# Nanobody design against a Desulfomicrobium response regulator

The target is a Desulfomicrobium response regulator: MSANILVIDDEESIRFTFCKFLAEKGNNVCTSKNLLDSLLKMKETIYDVIIVDIILSDGCGFDVLKKVDRNEVETQVIIMTAYPTIETLDMSFEMHAADYIIKPIRQNELISSVNNIIQSKLSLRKKNSQQI

The starting nanobody, numbered sequentially along its chain, is: QVQLQESGGGLVQAGGSLRLSCAASGSFSSNWNAGWYRQAPGKQRELVAAIISPTILLYANSVKGRFTISRDNAANTVYLQMNSLKPEDTAVYYCNVYNPGITASNSFYWGQGTQVTVSS

Predicted structure:
């Protein structure tokens, strides 16, 4: 099953590697190198999953999470960081991030996090279609 | 859905130790994240320790070196070992667990907590 995924990280190697790993699983993957580009893409496409680094060259990844929380009920956001702290973890929970992942991340961990979200969304759709 | 039951609180003198337990029931796997929060009277709730799958441990500066979070996957239980307790550690302690990939907006549970009181 394919999902629309946006990967937002200012590191080219992360964008390339994540795109490769996720597209090999049959997903439609777009990437953005900064906050501005990501917001433009989000105007054009509703993504199932957005993976965003907290620290971006032109802003903070929590701004993406805030925008989704107010406007995009079906979109799930994964916060990622190389600099985990209790404060950013707590903020991620408070703003309803679907996951908080720490770089470097192994391929199987990335795939598992995304697949859990996709399967959860499919399960909710089946449950809703079975209820009036 | 996961049900949580906290235990292990009590009254202890400064310098003492307590071990808090958080038993989880329902669907549970070894990749669940867990955290311990505390709330003292008149203060905001504070996340003091977290375990992020697979094995990342995070601590607030106020408890680092004194508190240890751990989990026993066979028992579906998360622990908080609290050593060298100080009066400022007095609070109600709450645990939280969530499965990665499930939206947190509908999955956070706050029980009644367990009271920890540290006397000087």
């Amino acid at each position: 099953m394919s999902a629309n995924i946006l990967v937002i990280d200012d590191e080219e190697s992360i964008r390339f590697t994540f795109c490769k790993f996720l597209a090999e699983k049959g997903n439609n993957v777009c990437t953005s190198k900064n906050l501005l580009d990501s917001l433009l893409k989000m105007k054009e496409t509703i993504y199932d999953v957005i993976i965003v680094d907290i620290i971006l060259s032109d802003g903070c990844g929590f701004d993406v999470l805030k925008k989704v929380d107010r406007n995009e009920v079906e979109t799930q956001v994964i916060i990622m960081t190389a600099y985990p702290t209790i404060e950013t973890l707590d903020m991620s929970f408070e703003m309803h991030a679907a996951d908080y992942i720490i770089k470097p991340i192994r391929q199987n961990e990335l795939i598992s996090s995304v697949n859990n979200i996709i399967q959860s969304k499919l399960s909710l759709r089946k449950k809703n279609s079975q209820q009036i | 859905q996961v049900q949580l039951q906290e235990s292990g609180g009590g009254l202890v003198q400064a310098g003492g130790s307590l071990r808090l337990s958080c038993a989880a029931s329902g669907s549970f796997s070894s990749n669940w994240n867990a955290g311990w929060y505390r709330q003292a009277p008149g203060k905001q709730r504070e996340l003091v320790a977290a375990i992020i799958s697979p094995t990342i441990l995070l601590y607030a500066n106020s408890v680092k070196g004194r508190f240890t979070i751990s989990r026993d996957n066979a028992a579906n239980t998360v622990y908080l070992q609290m050593n060298s307790l100080k009066p400022e550690d007095t609070a109600v302690y709450y645990c939280n667990v969530y499965n990665p990939g499930i939206t947190a907006s509908n999955s956070f549970y706050w029980g009644q907590g367990t009271q920890v009181t540290v006397s000087s």

All structures and outcomes here come from computation, not experiment.

Round 1. Pro100Leu in the binder, compared with the starting design, produces equivalent predicted binding. This CDR3 proline only grazes target Ala98, Asp99 and Asn116, while leucine, in a shifted pose, grazes just Asp99. Such light contacts probably contribute little, and proline stays.

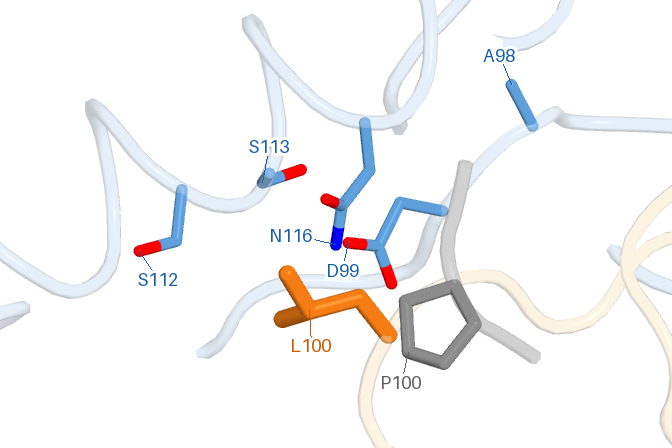
Pro100Leu near target Ala98, Asp99 and Asn116, with the old side chain gray, the new one orange and target residues blue. These views use one predicted model apiece and draw its polar contacts as dashes; the text goes by what most predictions agree on, which may be fewer bonds.

Round 2. With Asn33Asp, Leu58Met and Ile102Asn, the binder may well bind far less avidly, and no reliable pose emerges. Its Leu58, in CDR2, normally rests against target Pro84, Ile86 and Leu89, a nonpolar patch suited to leucine. Aspartate at binder position 33 could also repel nearby target Asp99. The causes cannot be separated, and all three replacements are dropped.

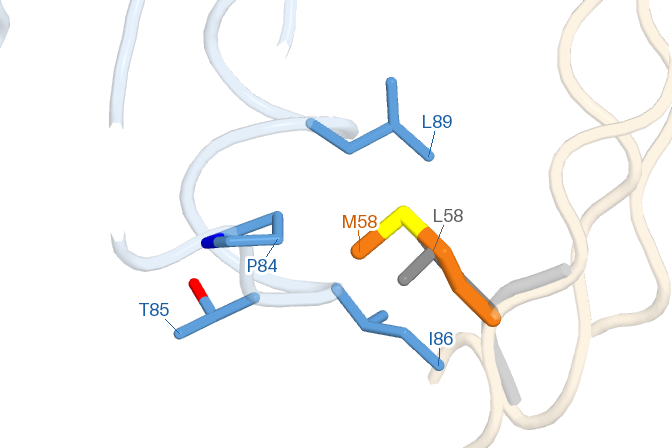
Leu58Met beside target Pro84, Thr85, Ile86 and Leu89.

Round 3. Per the model, Ala104Leu in CDR3 probably enhances recognition of the target. Alanine brushes target Phe93, His96 and Ala97, whereas leucine finds no stable partner. Elsewhere, binder Leu58 gains target Thr85 and binder Phe108 loses target Phe93. These contacts do not explain the gain, but this becomes the best design so far.

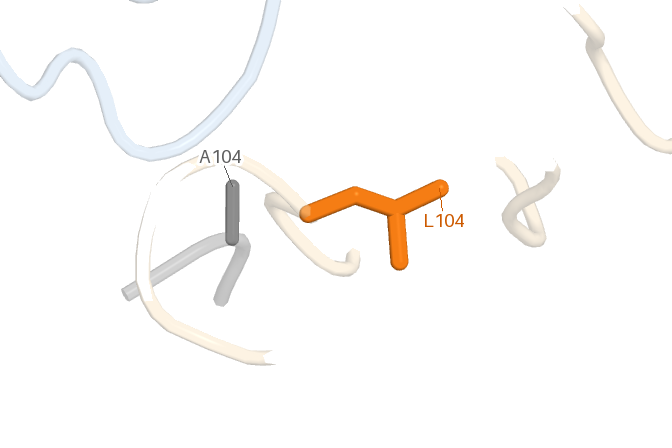
Ala104Leu, with no target residue close enough to draw.

Round 4. Ile52Pro, Leu58Ile and Tyr98Phe, compared with the best design so far, produce much looser predicted binding, without a dependable pose. Binder Ile52 ordinarily lies against target Leu89 and Ile102, and binder Tyr98 against target Phe93. The new side chains are all nonpolar, so shape or backbone geometry may matter as well as hydrophobicity. None is kept.

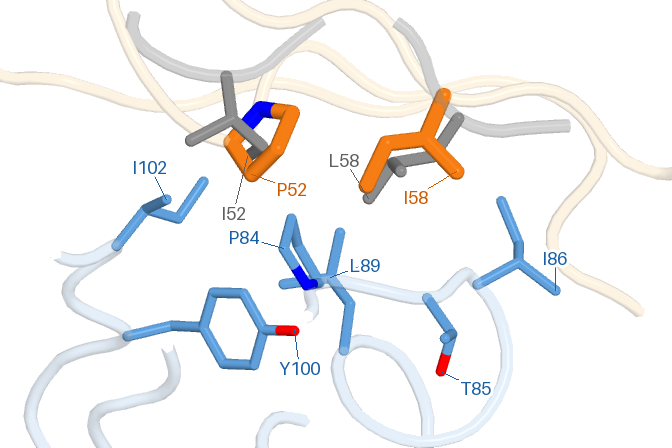
Leu58Ile and Ile52Pro near target Pro84, Ile86, Leu89 and Ile102.

Round 5. With Ile52Thr, Leu58Phe and Thr103Arg, the binder is expected to bind far less avidly and cannot be placed with confidence. Besides altering the CDR2 packing residues, this removes binder Thr103, which hydrogen-bonds to the backbone of target Ala97 and Ala98. Either disruption could be responsible, and the set is discarded.

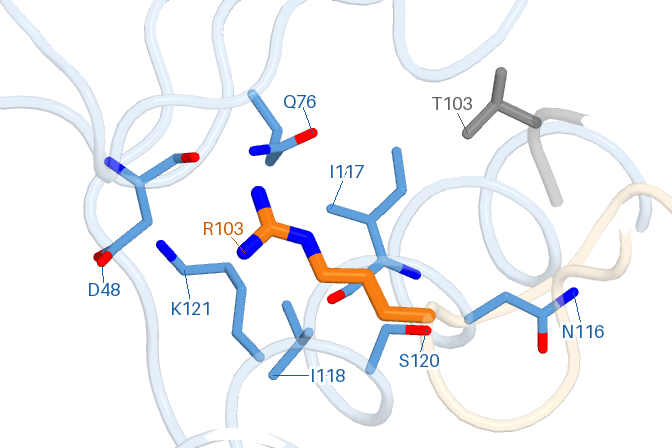
Thr103Arg near target Gln76, Asn116, Ser120 and Lys121.

Round 6. Per the model, Leu58Ser, Tyr98Arg and Gly101Leu probably impair recognition severely, leaving no credible pose. Serine offers little to the nonpolar patch, arginine removes the ring against target Phe93, and leucine may crowd the spot where the backbone of binder Gly101 hydrogen-bonds to target Asp99. All are dropped.

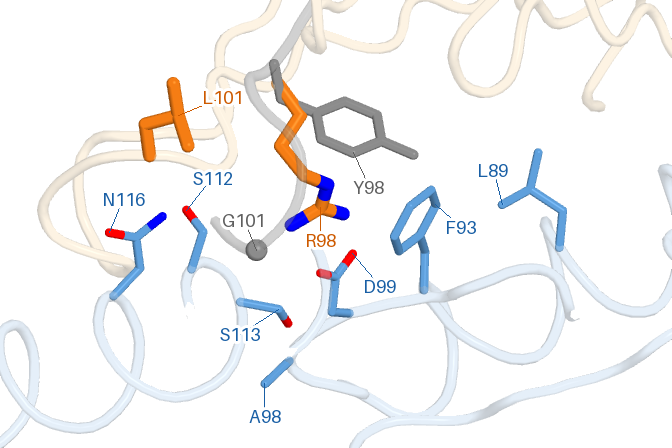
Tyr98Arg and Gly101Leu near target Leu89, Phe93, Ala98 and Asp99.

Round 7. Asn106Ile in CDR3 produces predicted binding equivalent to the best design so far. Asparagine skims target His96, isoleucine makes no lasting contact, and binder Phe108 returns to target Phe93. The position seems peripheral, and asparagine stays.

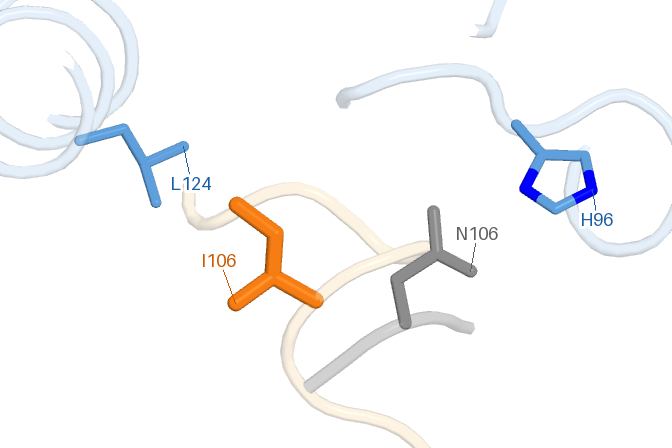
Asn106Ile with target His96 and Leu124.

Round 8. With Pro54Thr in CDR2, the binder may well bind just as before. Neither residue engages the target consistently, which probably explains the tolerance. Proline is retained.

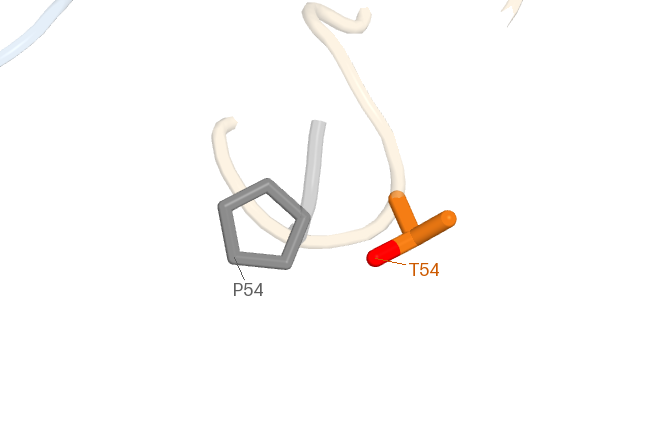
Pro54Thr, with no target residue within drawing range.

Round 9. Per the model, Ala50Ser, Ile56Asn and Tyr59Ile probably weaken recognition greatly, and the pose becomes unreliable. In the unedited CDR2, Ile56 leans on target Ile102, Ala50 lightly touches target Ile86 and Leu89, and Tyr59 skims Ile86. Added polarity beside these nonpolar residues could be costly, though no replacement is isolated. None is kept.

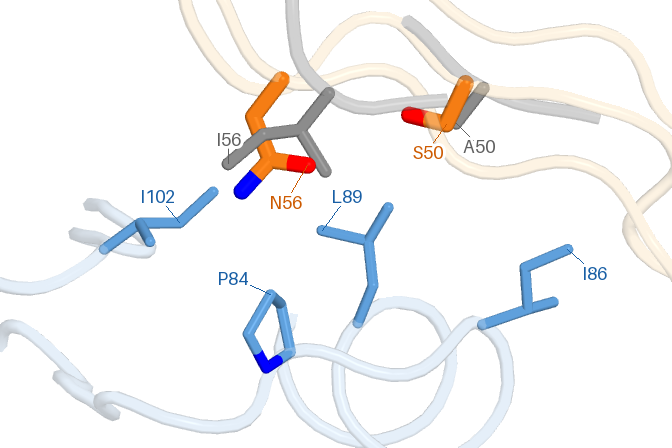
Ile56Asn and Ala50Ser near target Ile86, Leu89 and Ile102.

Round 10. Gly101Lys in CDR3 produces looser predicted binding than the best design so far. Glycine's backbone hydrogen bond to target Asp99 disappears, and lysine only grazes target Asn116 and Ser120. In the shifted pose, binder Tyr37 hydrogen-bonds to target Asp90 and binder Phe108 meets target Phe93, without making up the loss. The close backbone approach probably favors glycine, which stays.

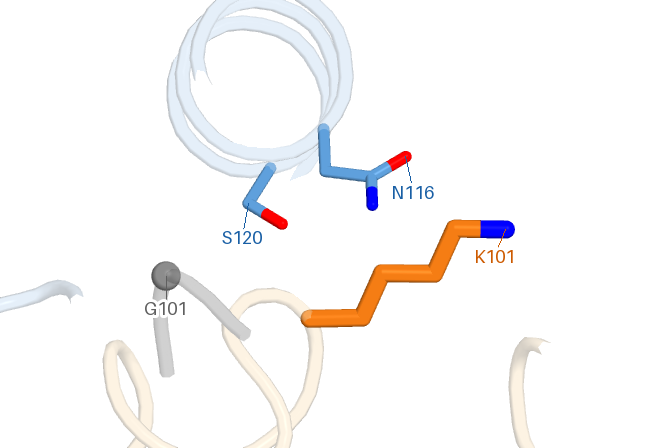
Gly101Lys beside target Asn116 and Ser120.

Round 11. With Leu58Ala, Tyr59Trp and Asn106His, the binder is expected to bind much less avidly, with no trustworthy pose. Alanine is probably too short to cover target Pro84, Thr85, Ile86 and Leu89. The other two positions make only glancing contacts, although bulky tryptophan could also interfere. The set is discarded.

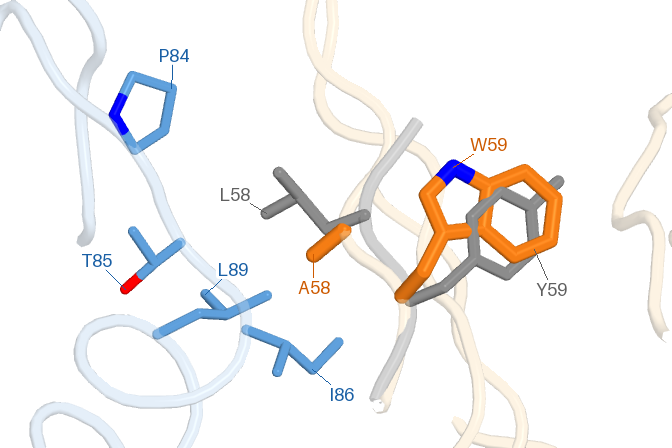
Leu58Ala and Tyr59Trp near target Pro84, Thr85, Ile86 and Leu89.

Round 12. Per the model, Ser105Arg in CDR3 probably leaves recognition intact. Serine brushes target His96 and Ala97, while the longer arginine reaches target Gln76. Binder Leu104 also settles against target Ala97, and binder Phe108 against target Phe93. The extra contacts bring no clear benefit, so serine stays.

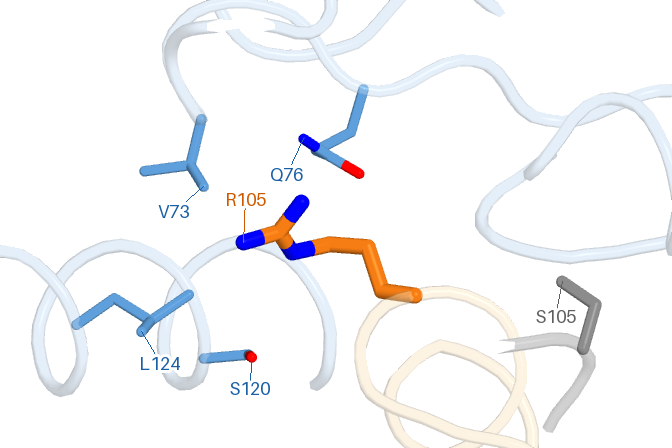
Ser105Arg near target Val73, Gln76, Ser120 and Leu124.

Round 13. Leu58Ile, Gly101Ile and Ser105Ala produce far looser predicted binding than the best design so far, and no convincing pose. Branching close to the backbone may spoil both the fit of binder position 58 on the nonpolar patch and the approach of position 101 to target Asp99. All three are dropped.

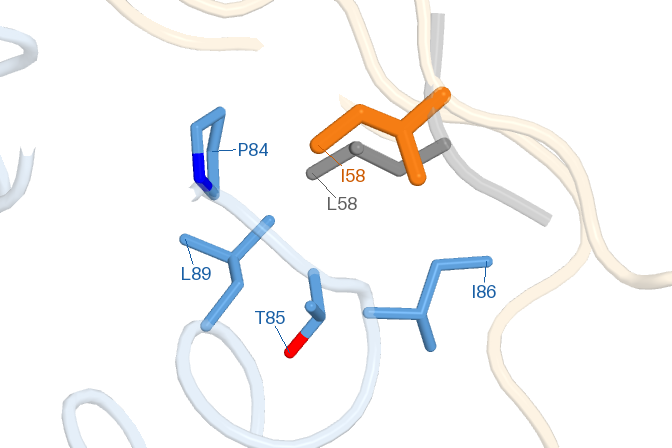
Leu58Ile beside target Pro84, Thr85, Ile86 and Leu89.

Round 14. With Ala50Ser, Ile56Phe and Gly101Thr, the binder may well bind far less avidly, and its pose is uncertain. Phenylalanine puts a large ring where isoleucine meets target Ile102, and threonine again displaces the glycine. Ala50Ser is shared with round 9 but is never tested alone. None is kept.

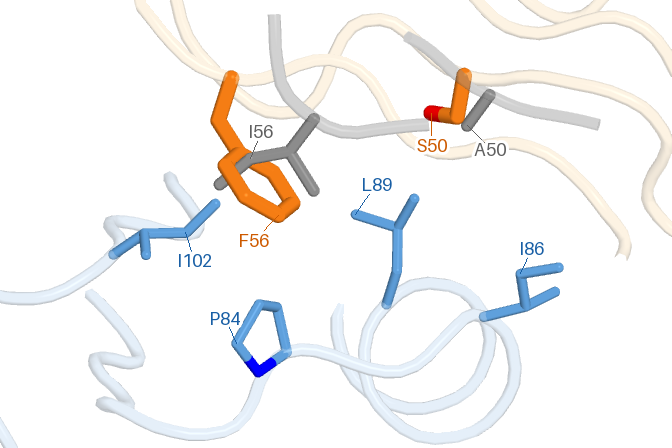
Ile56Phe and Ala50Ser near target Ile86, Leu89 and Ile102.

Round 15. Per the model, Ser30Asn, Asn33Tyr and Asn106Ile probably enhance recognition. In CDR1, Asn33 has no stable contact, but tyrosine lies against target Phe93 and hydrogen-bonds to target Asp99 and the backbone of Tyr100, suiting a site both aromatic and polar. As the pose shifts, binder Ile52 gains target Tyr100, binder Pro100 gains target Asp99, and framework Leu47 loses target Leu89. The new residues at 30 and 106 make no steady contact, so tyrosine is the likeliest contributor, though it is not isolated. All three carry forward.

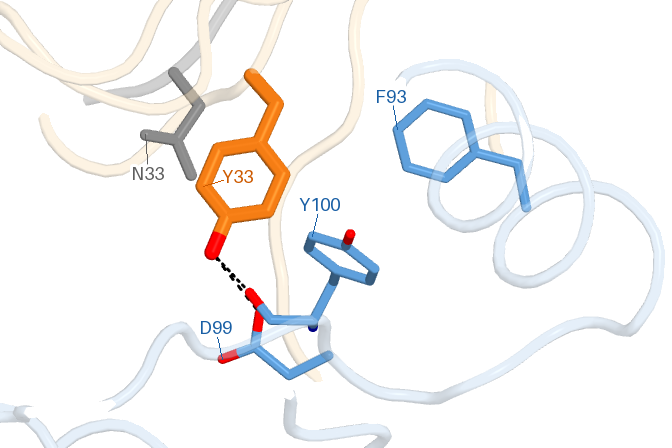
Asn33Tyr with target Phe93, Asp99 and Tyr100.

Round 16. Trp32Arg, Ile56Ser and Thr103Asp produce tighter predicted binding than the best design so far. Where tryptophan has no steady partner, CDR1 Arg32 forms a salt bridge with target Asp99. Binder Tyr33 gives up its bond to that aspartate and, along with binder Leu47, gains target Leu89, while binder Ile102 meets target Asn116. Ser56 keeps only slight contact with target Ile102, and position 103 has no stable contact before or after. Charge pairing plausibly helps, but the gain belongs to the set, which is kept.

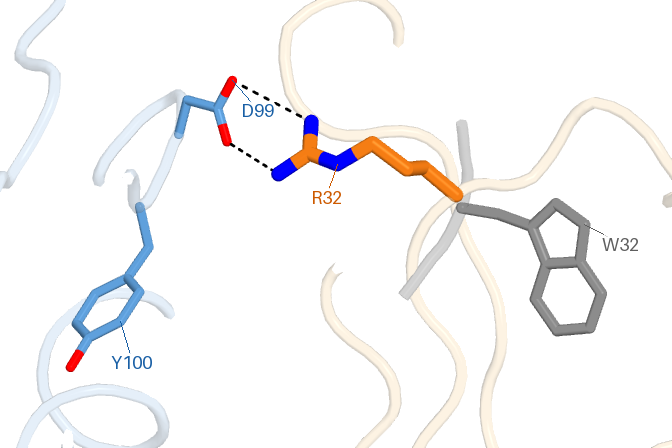
Trp32Arg with target Asp99 and Tyr100.

Round 17. With Ile52Leu, Pro54Thr and Tyr98Val, the binder is expected to bind far less avidly. Leu52 keeps target Leu89 and Tyr100 and adds target Ile102, and Thr54 stays clear, but Val98 loses target Phe93. The pose shifts, separating binder Tyr33, Pro100 and Gly101 from target Leu89, Asp99 and Ser120, respectively. Loss of the aromatic ring is a plausible, unproven cause, and the set is dropped.

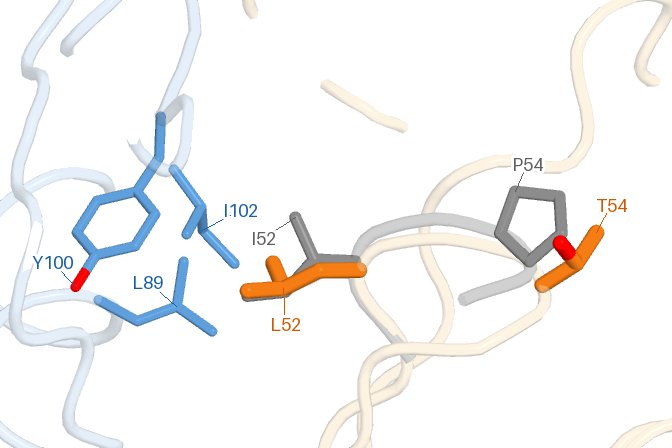
Ile52Leu and Pro54Thr, with target Leu89, Tyr100 and Ile102.

The best design overall comes from round 16: QVQLQESGGGLVQAGGSLRLSCAASGSFSNNRYAGWYRQAPGKQRELVAAIISPTSLLYANSVKGRFTISRDNAANTVYLQMNSLKPEDTAVYYCNVYNPGIDLSISFYWGQGTQVTVSS

It carries Ser30Asn, Trp32Arg, Asn33Tyr, Ile56Ser, Thr103Asp, Ala104Leu and Asn106Ile. It is predicted to bind far better than the starting design, with moderate confidence in the modelled interface.

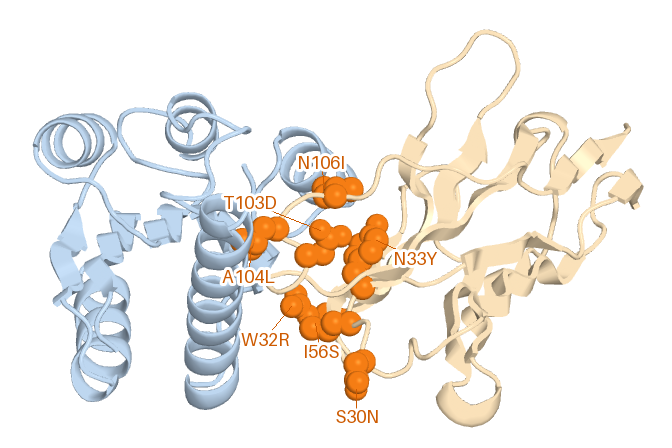
The final complex, with the target pale blue, the binder pale orange and side chains that differ from the start as orange spheres.

The predictions favor nonpolar cover for the target's surface around Pro84, Ile86 and Leu89, supplied by binder Leu47, Ile52 and Leu58. They favor aromatic side chains against target Phe93, from binder Tyr33 and Tyr98, and a positive partner for target Asp99, from binder Arg32. In CDR3, they favor glycine at 101, whose backbone bonds to target Ala98 and Ser120, and leucine at 104, which finally nestles against target Gln76, Ser120, Lys121 and Leu124.

The clearest thing to avoid is a large side chain at binder position 101. Every variant altering binder Ile52, Leu58 or Tyr98 also fares far worse in the predictions, even with similar side chains, though always alongside other replacements. Binder positions 54, 100, 105 and 106 appear more tolerant, each accepting a single replacement in an earlier design with little predicted effect.